# Substitutions in a minibinder against a bacterial DUF5666 domain-containing protein

The binder covered a largely nonpolar surface of its target, a bacterial DUF5666 domain-containing protein. This surface consisted of β-strands bearing glycine, alanine, leucine and phenylalanine, bordered by loops of mixed hydrophobic and polar character.

Target sequence: MALPRARQLLPGLLLASTAAVFLPSAAEAQRRIAPDSLRQIQEVEPMHGPAGTEVRIFTENLPLQAKVHLGIGATRTGFEALIEAEQGMWGEVGGTITIPETAPWDRAVLLVAFDAIFAPIGLSDPFTVTRADGIFQRTGEITDEGVECLAMRDTDGFLYSLIGNTEGLEPGQPVVLQGRYVEASICMQGITMEVTDILPRSSG

Starting binder, 73 residues: GKNSMSKEDFLLWLVDEIYDYTKEERVDFILNQPVFSLFFDKEEKEEIAKMFKELADKTKEEQKEYIKEYFNQ

Here is the predicted structure of the unmutated complex.
């Protein structure tokens, strides 16, 4: 459906006159948001690093396929397969990919599993590609979404929590930030960046 | 040789995958699911969401022909 279309599920409720509507539950809405063939990759280690980083991927929830590919995509650039992997008899897929030299450190990157015709069947949470010195960059806007920490949405809608050099940043402000990935933080939202530099925003 | 999808191939695939989604489900998926950020920026996602909303009442063939023409401009 969501749930089976509202007209199919509850044909006798046309007389309801109050705000008591039969909306899909959050779980049903979430299930209908993504097709059943596109699943979450379960395990990725590490979740950050520069080009050349070897990343272990394991997941057991993909649709059964004769051949699976594992690869990478950066926002606004599409995706590409990097290795072939075989699916075990219980549905499991595992492999190690190497972050390519072409992977950008200035935008979000996702790890992707593909079927034999390169349709996506699995996605990871965002992987943070960095320079060799550990710096990554994001362009976006400071928002009022922060709870423990100041928050930013990048131009692709990914959420970041900000610590470190954040003086003067205010909700609504367009920014280009450089910083370091923080694996464990009190921010509890999105990916935590320890900001090292606030740059003038480049127009795209 | 081929190891990825073009923007056009991705949207043609999508017609088949979400054919039975309602108009609102199409918009929510396109605007909110990370896979779209691999191909499209925010403004492009809004345009694609509007397109898929308007296409929802058409046959699969009609939706695919619209997408092919959209990329041939």
């Amino acid at each position: 459906m969501a749930l089976p279309r509202a007209r199919q599920l509850l044909p006798g409720l046309l007389l309801a006159s109050t705000a008591a509507v039969f909306l899909p539950s959050a779980a049903e809405a979430q299930r209908r948001i993504a097709p059943d063939s596109l699943r979450q990759i379960q395990e990725v280690e590490p979740m950050h690093g520069p080009a050349g980083t070897e990343v272990r991927i394991f997941t057991e929830n993909l649709p059964l396929q004769a051949k699976v590919h594992l690869g990478i995509g950066a926002t606004r650039t599409g995706f590409e397969a990097l290795i072939e992997a075989e699916q075990g008899m219980w549905g499991e897929v595992g492999g190690t990919i190497t972050i390519p030299e072409t992977a950008p450190w200035d935008r979000a990157v996702l790890l992707v599993a593909f079927d034999a015709i390169f349709a996506p069947i699995g996605l990871s949470d965002p992987f943070t590609v960095t320079r060799a010195d550990g710096i990554f960059q994001r362009t976006g806007e400071i928002t009022d979404e922060g709870v423990e920490c100041l928050a930013m949405r990048d131009t692709d809608g990914f959420l970041y929590s900000l610590i470190g050099n954040t003086e003067g940043l205010e909700p609504g402000q367009p920014v280009v930030l450089q910083g370091r990935y923080v694996e464990a933080s009190i921010c509890m939202q999105g990916i935590t960046m320890e900001v090292t530099d606030i740059l003038p925003r480049s127009s795209g | 040789g081929k190891n990825s999808m073009s923007k056009e191939d991705f949207l043609l695939w999508l017609v088949d995958e979400i054919y039975d989604y309602t108009k609102e489900e199409r918009v929510d998926f396109i605007l909110n699911q990370p896979v779209f950020s691999l191909f499209f920026d925010k403004e492009e996602k809004e345009e694609i969401a509007k397109m898929f909303k308007e296409l929802a009442d058409k046959t699969k063939e009609e939706q695919k022909e619209y997408i092919k023409e959209y990329f041939n401009q």

All structures and binding effects were predicted computationally, and none was measured. Each candidate was made from the running best and compared with it, and every substitution was in the binder.

## 1. p.Ser4Glu

Binder Ser4, in the N-terminal loop, lay against target Glu80. With glutamate here, the candidate scored far below the starting design and was discarded.

The glutamate touched target Phe79 and Glu80, but the binder shifted and its Asn3 lost hydrogen bonding to the backbone of target Ala81. Repulsion between neighbouring carboxylates may have displaced the loop.

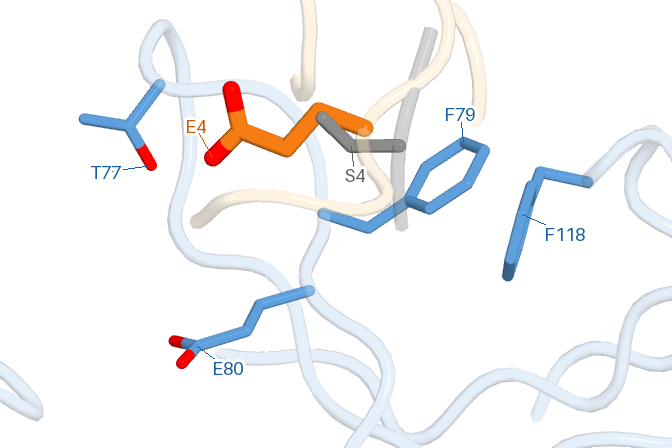
The p.Ser4Glu site, with the old side chain in gray, the new one in orange, and target Thr77, Phe79, Glu80 and Phe118 in blue. Here and below, any dashes link polar atoms that lie close in one sampled model; a bond that most other predictions lack is treated as absent in the text.

## 2. p.Asp20Ile and p.Ser37Gln

The backbone of binder loop residue Asp20 hydrogen-bonded to target Arg32. Binder Ser37, in helix 3, bonded to the backbones of target Arg76 and Asp156. Predicted affinity fell steeply when both were replaced, and neither substitution was kept.

The binder could not be placed reliably, leaving its new contacts unknown. Glutamine may have been too long for the serine's site, or isoleucine ill suited to the loop, but the effects were not separated.

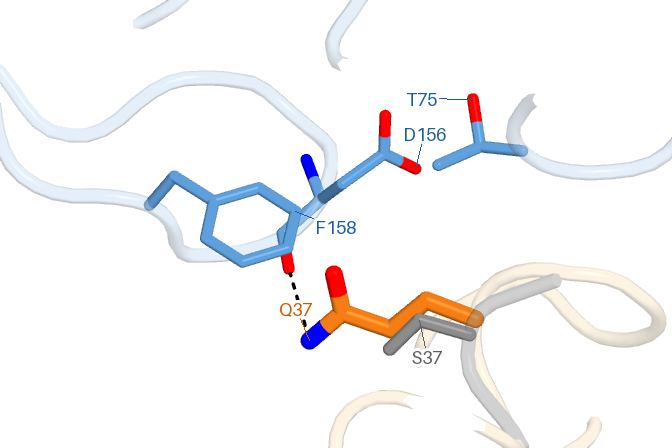
The p.Ser37Gln site with target Thr75, Asp156 and Phe158.

## 3. p.Phe10Val and p.Trp13Arg

In binder helix 1, Phe10 only grazed target Pro120, whereas Trp13 rested on target Ala119 and Pro120. The predicted effect of the pair was strongly negative, so the starting design remained the running best.

No trustworthy bound arrangement emerged. Arginine is plausibly a poor substitute for an indole on a nonpolar loop, although the smaller valine could also have loosened the binder's own packing.

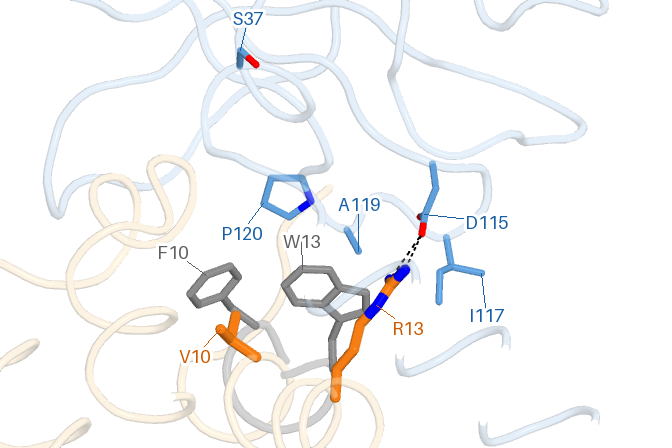
The p.Phe10Val and p.Trp13Arg sites with target Ser37, Asp115, Ile117, Ala119 and Pro120.

## 4. p.Leu38Ser

Binder Leu38, in helix 3, nestled among target Gly73, Ala74, Gly78, Phe79 and Leu110. Its backbone hydrogen-bonded to that of target Arg76, Thr77 and Gly78. Serine brought a large fall in predicted affinity and was rejected.

The backbone bonds survived, as did contact with target Gly78 and Phe79, but serine no longer reached Gly73, Ala74 or Leu110. The binder's N-terminal loop also lost contacts, while its Phe10 and Val35 met target Phe79. Backbone bonding apparently could not compensate for leaving this hydrophobic patch uncovered.

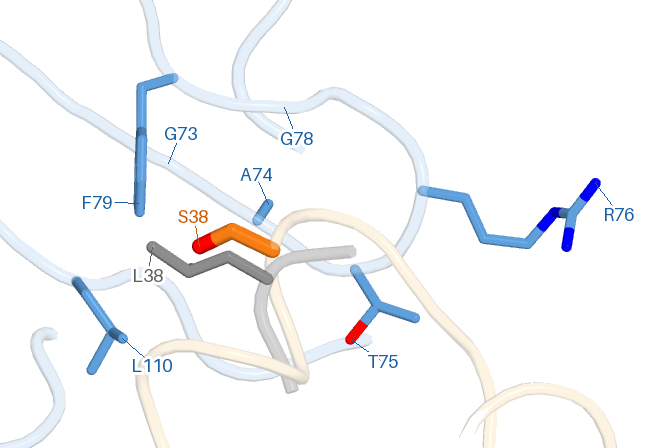
The p.Leu38Ser site with target residues including Gly73, Ala74, Phe79 and Leu110.

## 5. p.Asp41Ser

Binder Asp41, in the loop after helix 3, leaned on target Arg76. The serine candidate scored above the starting design and became the running best.

Serine touched the same arginine, so the contacts did not explain the gain. The aspartate had formed no salt bridge there, and removing its charge may have eased desolvation or repulsion from target Asp156.

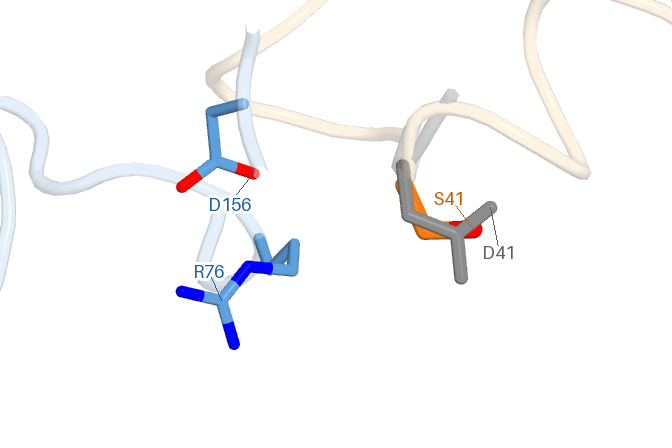
The p.Asp41Ser site with target Arg76 and Asp156.

## 6. p.Phe39Leu and p.Tyr66Glu

Binder Phe39, in helix 3, contacted target Gly78 and Phe79, while binder Tyr66, in helix 5, had no persistent target partner. Predicted affinity rose, and both substitutions joined p.Asp41Ser in the running best.

The leucine stayed against target Phe79, and the glutamate made no lasting contact. The binder resettled, bringing its Met5, Phe10 and Phe29 against target Ile117, Pro120 and Leu38, respectively. In exchange, binder Glu17 left target Pro35, binder Val35 left target Leu38, and binder Ser37 lost its bond to target Asp156. A smaller hydrophobic side chain may have allowed a better fit, but neither substitution could be credited alone.

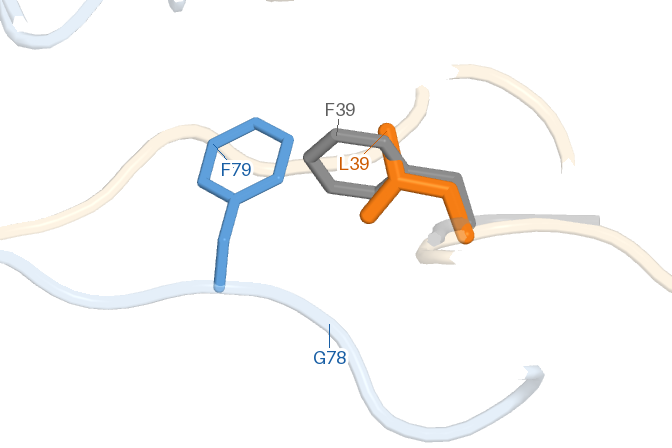
The p.Phe39Leu site with target Gly78 and Phe79, the previous binder superposed on the new pose.

## 7. p.Glu47Arg

Binder Glu47, in helix 4, had no stable contact with the target. Reversing its charge left predicted affinity essentially unchanged, and the substitution was not retained.

Arginine likewise found no steady partner, which probably explained the indifference to charge.

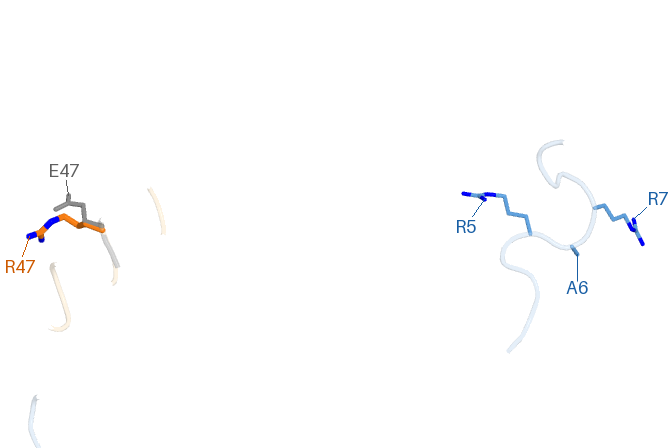
The p.Glu47Arg site with target Arg5, Ala6 and Arg7.

## 8. p.Asn3Gly and p.Leu38Phe

Binder Asn3, in the N-terminal loop, now hydrogen-bonded to target Glu80 and the Ala81 backbone. Binder Leu38 covered target Gly73, Ala74, Phe79 and Leu110. This candidate scored below the running best and was set aside.

Glycine kept only the main-chain bond to target Ala81. Phenylalanine reached further, to target Val112 and Leu123, but lost the backbone bond to target Arg76. In the shifted complex, binder Lys2, Met5 and Ser41 also gave up contacts. The ring may have been too bulky despite touching more of the target, although added flexibility from glycine could have contributed.

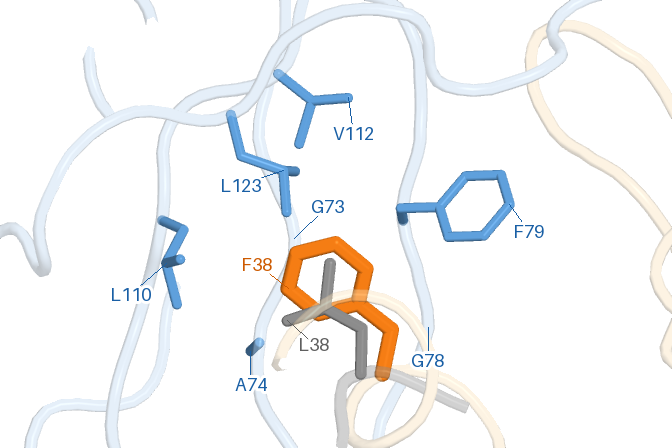
The p.Leu38Phe site with target residues including Phe79, Leu110, Val112 and Leu123.

## 9. p.Glu47Asp

Binder Glu47, which lay outside the interface, was shortened with its charge preserved. The predicted effect was neutral, and glutamate stayed.

Aspartate did not engage the target either, suggesting again that this position mattered little. Binder Glu17 regained contact with target Pro35 without evident benefit.

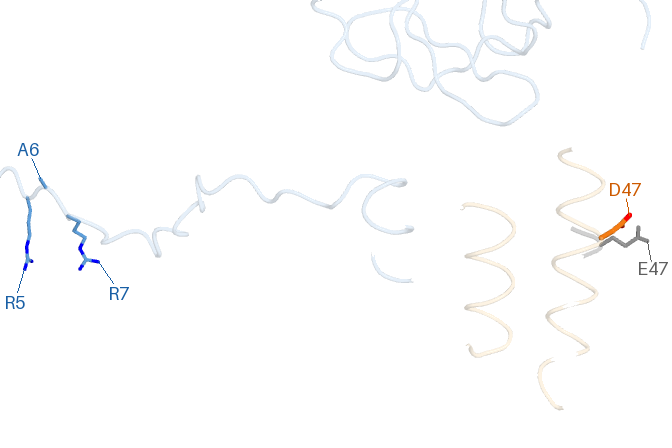
The p.Glu47Asp site with target Arg5, Ala6 and Arg7.

## 10. p.Glu44Gln

Binder Glu44, also in helix 4, lacked a regular target partner. The glutamine candidate scored about level with the running best and was not taken forward.

The amide formed no durable contact, so the charge it replaced had probably contributed little.

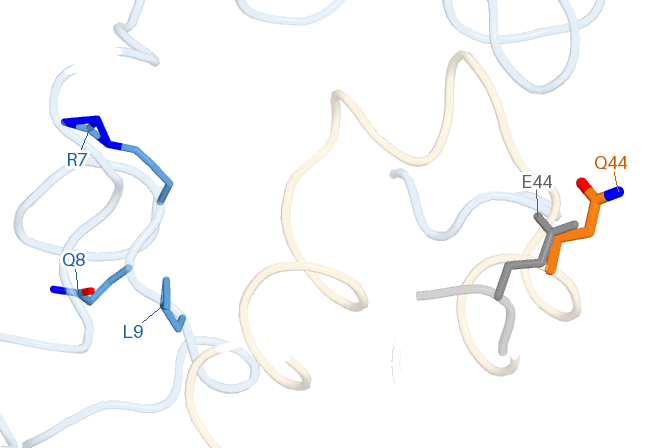
The p.Glu44Gln site with target Arg7, Gln8 and Leu9.

## 11. p.Leu39His

Binder Leu39 sat against target Phe79. Histidine had a negative predicted effect, and leucine was retained.

Histidine touched target Gly78 and Phe79, as the original phenylalanine had. The contacts of binder Met5 with target Ile117 and binder Phe29 with target Leu38 disappeared, along with a bond from binder Ser4 to the target Phe79 backbone. New packing by binder Phe10 and Val35 did not compensate. An aliphatic side chain may seat the binder better here than either ring, and histidine's polarity could have added a cost.

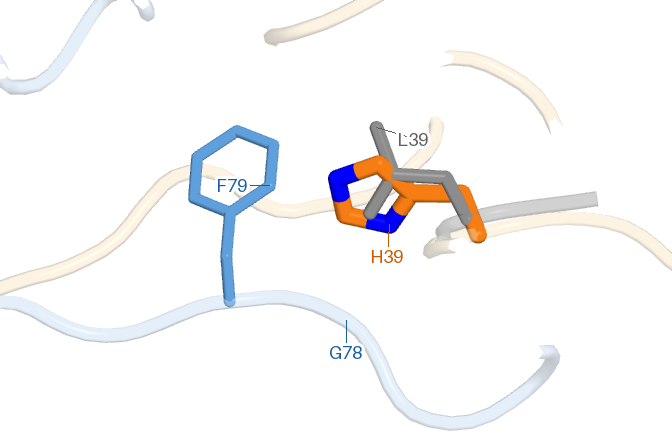
The p.Leu39His site with target Gly78 and Phe79.

## 12. p.Gln73Asp

Gln73, the binder's C-terminal residue, made no sustained contact with the target. Predicted affinity held steady with aspartate, and the running best stood.

The new side chain also stayed unengaged, as might be expected of a free chain end.

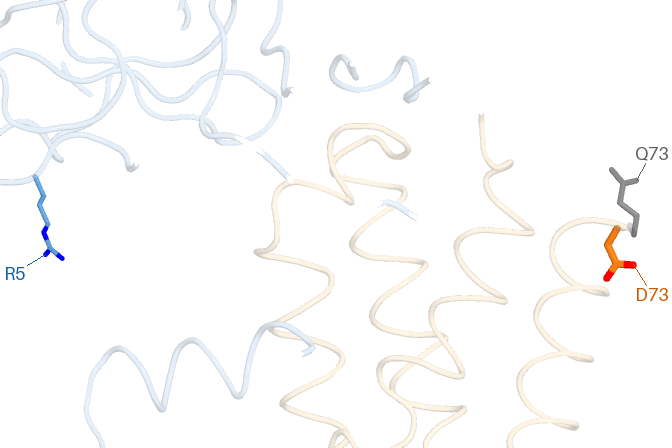
The p.Gln73Asp site with target Arg5.

## 13. p.Asn3Phe and p.Leu38Ile

Binder Asn3 bonded to target Glu80 and Ala81, while binder Leu38 occupied the patch around target Ala74 and Leu110. Replacing both lowered predicted affinity, and the pair was dropped.

Phenylalanine merely brushed target Phe79, Ala81 and Phe118, with none of the asparagine's hydrogen bonds. Isoleucine preserved the leucine's backbone bonds but traded packing against target Ala74 for Gly78. The binder moved, and its Met5 left target Phe79 and Ile117. Either a detached loop or a poorer fit of the β-branched isoleucine could have been responsible.

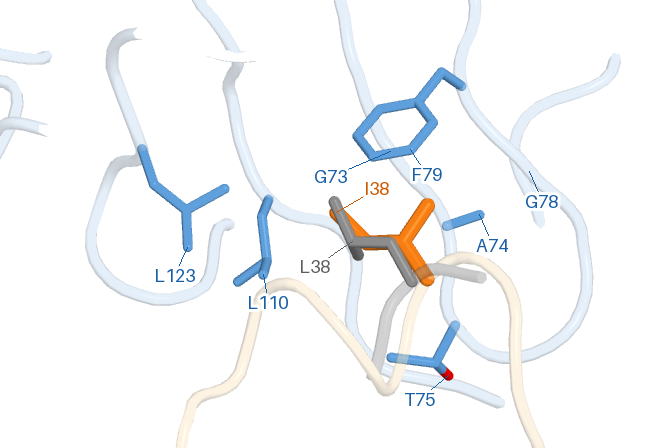
The p.Leu38Ile site with target residues including Gly73, Ala74, Gly78, Phe79 and Leu110.

## 14. p.Asn3Ser and p.Glu44Asp

Binder Asn3, the partner of target Glu80 and Ala81, was changed together with binder Glu44, which had no steady partner. There was no appreciable predicted effect, and neither substitution was adopted.

The binder shifted, with serine keeping only the main-chain bond to target Ala81 and aspartate remaining free. The asparagine side chain thus appeared dispensable. Glycine had kept the same bond in candidate 8, which tentatively pointed to p.Leu38Phe as the cause of that loss.

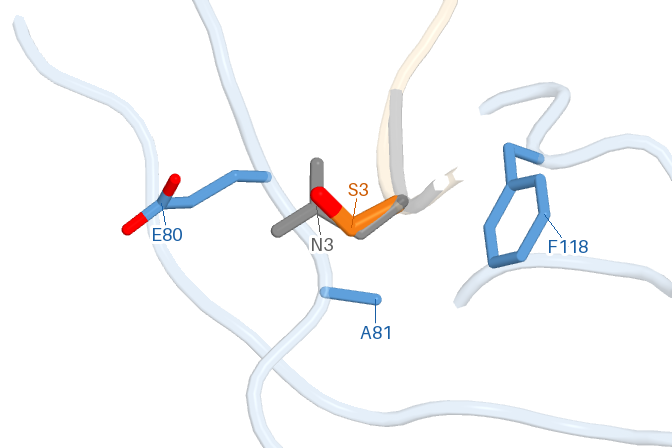
The p.Asn3Ser site with target Glu80, Ala81 and Phe118.

## 15. p.Gln33Ser

Binder Gln33, in the loop before helix 3, made glancing contact with target Arg31 and Ile33. The candidate scored on a par with the running best and did not replace it.

Serine only skimmed target Leu38. As the binder repositioned, its Glu17 and Ile18 met target Pro35 and its Val35 met target Leu38. These additions seemingly offered no net advantage.

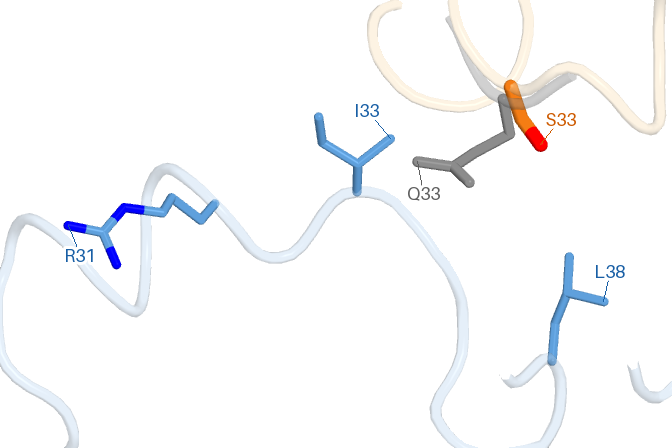
The p.Gln33Ser site with target Arg31, Ile33 and Leu38.

## Final design and target preferences

Candidate 6, carrying p.Phe39Leu, p.Asp41Ser and p.Tyr66Glu, was the best overall. It scored far above the starting design, and its interface was predicted with confidence.

Final binder: GKNSMSKEDFLLWLVDEIYDYTKEERVDFILNQPVFSLLFSKEEKEEIAKMFKELADKTKEEQKEEIKEYFNQ

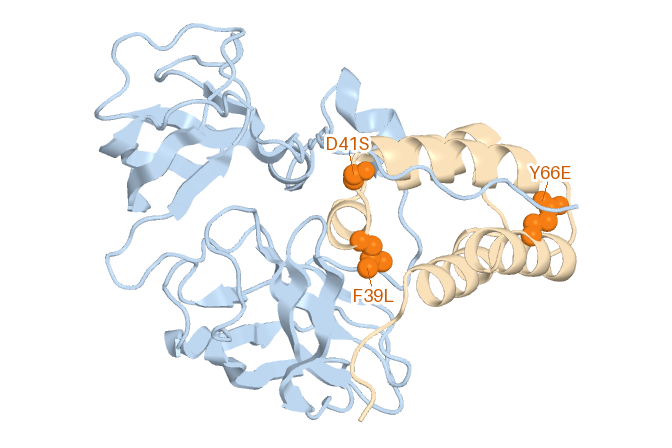
The final complex, with the target in pale blue, the binder in pale orange and side chains differing from the start as orange spheres.

The predictions favored an interface centred on binder helix 3, hydrogen-bonded to the target backbone from Arg76 to Gly78. Leucine was preferred at binder position 38, over the patch around target Ala74 and Leu110. Serine there was very costly, and phenylalanine and isoleucine both lost ground in paired substitutions. At binder position 39, leucine against target Phe79 was favored over histidine and, together with p.Tyr66Glu, over phenylalanine. Neutral serine was favored over aspartate at position 41.

Around this centre, binder Met5, Phe10, Trp13, Phe29 and Val35 supplied hydrophobic packing, and binder position 3 accepted asparagine or serine with its backbone bond to target Ala81 intact. The predictions argued against glutamate at binder position 4, beside target Glu80, and against the pairs p.Phe10Val with p.Trp13Arg and p.Asp20Ile with p.Ser37Gln. The substitutions tried at binder positions 33, 44, 47 and 73 made little predicted difference.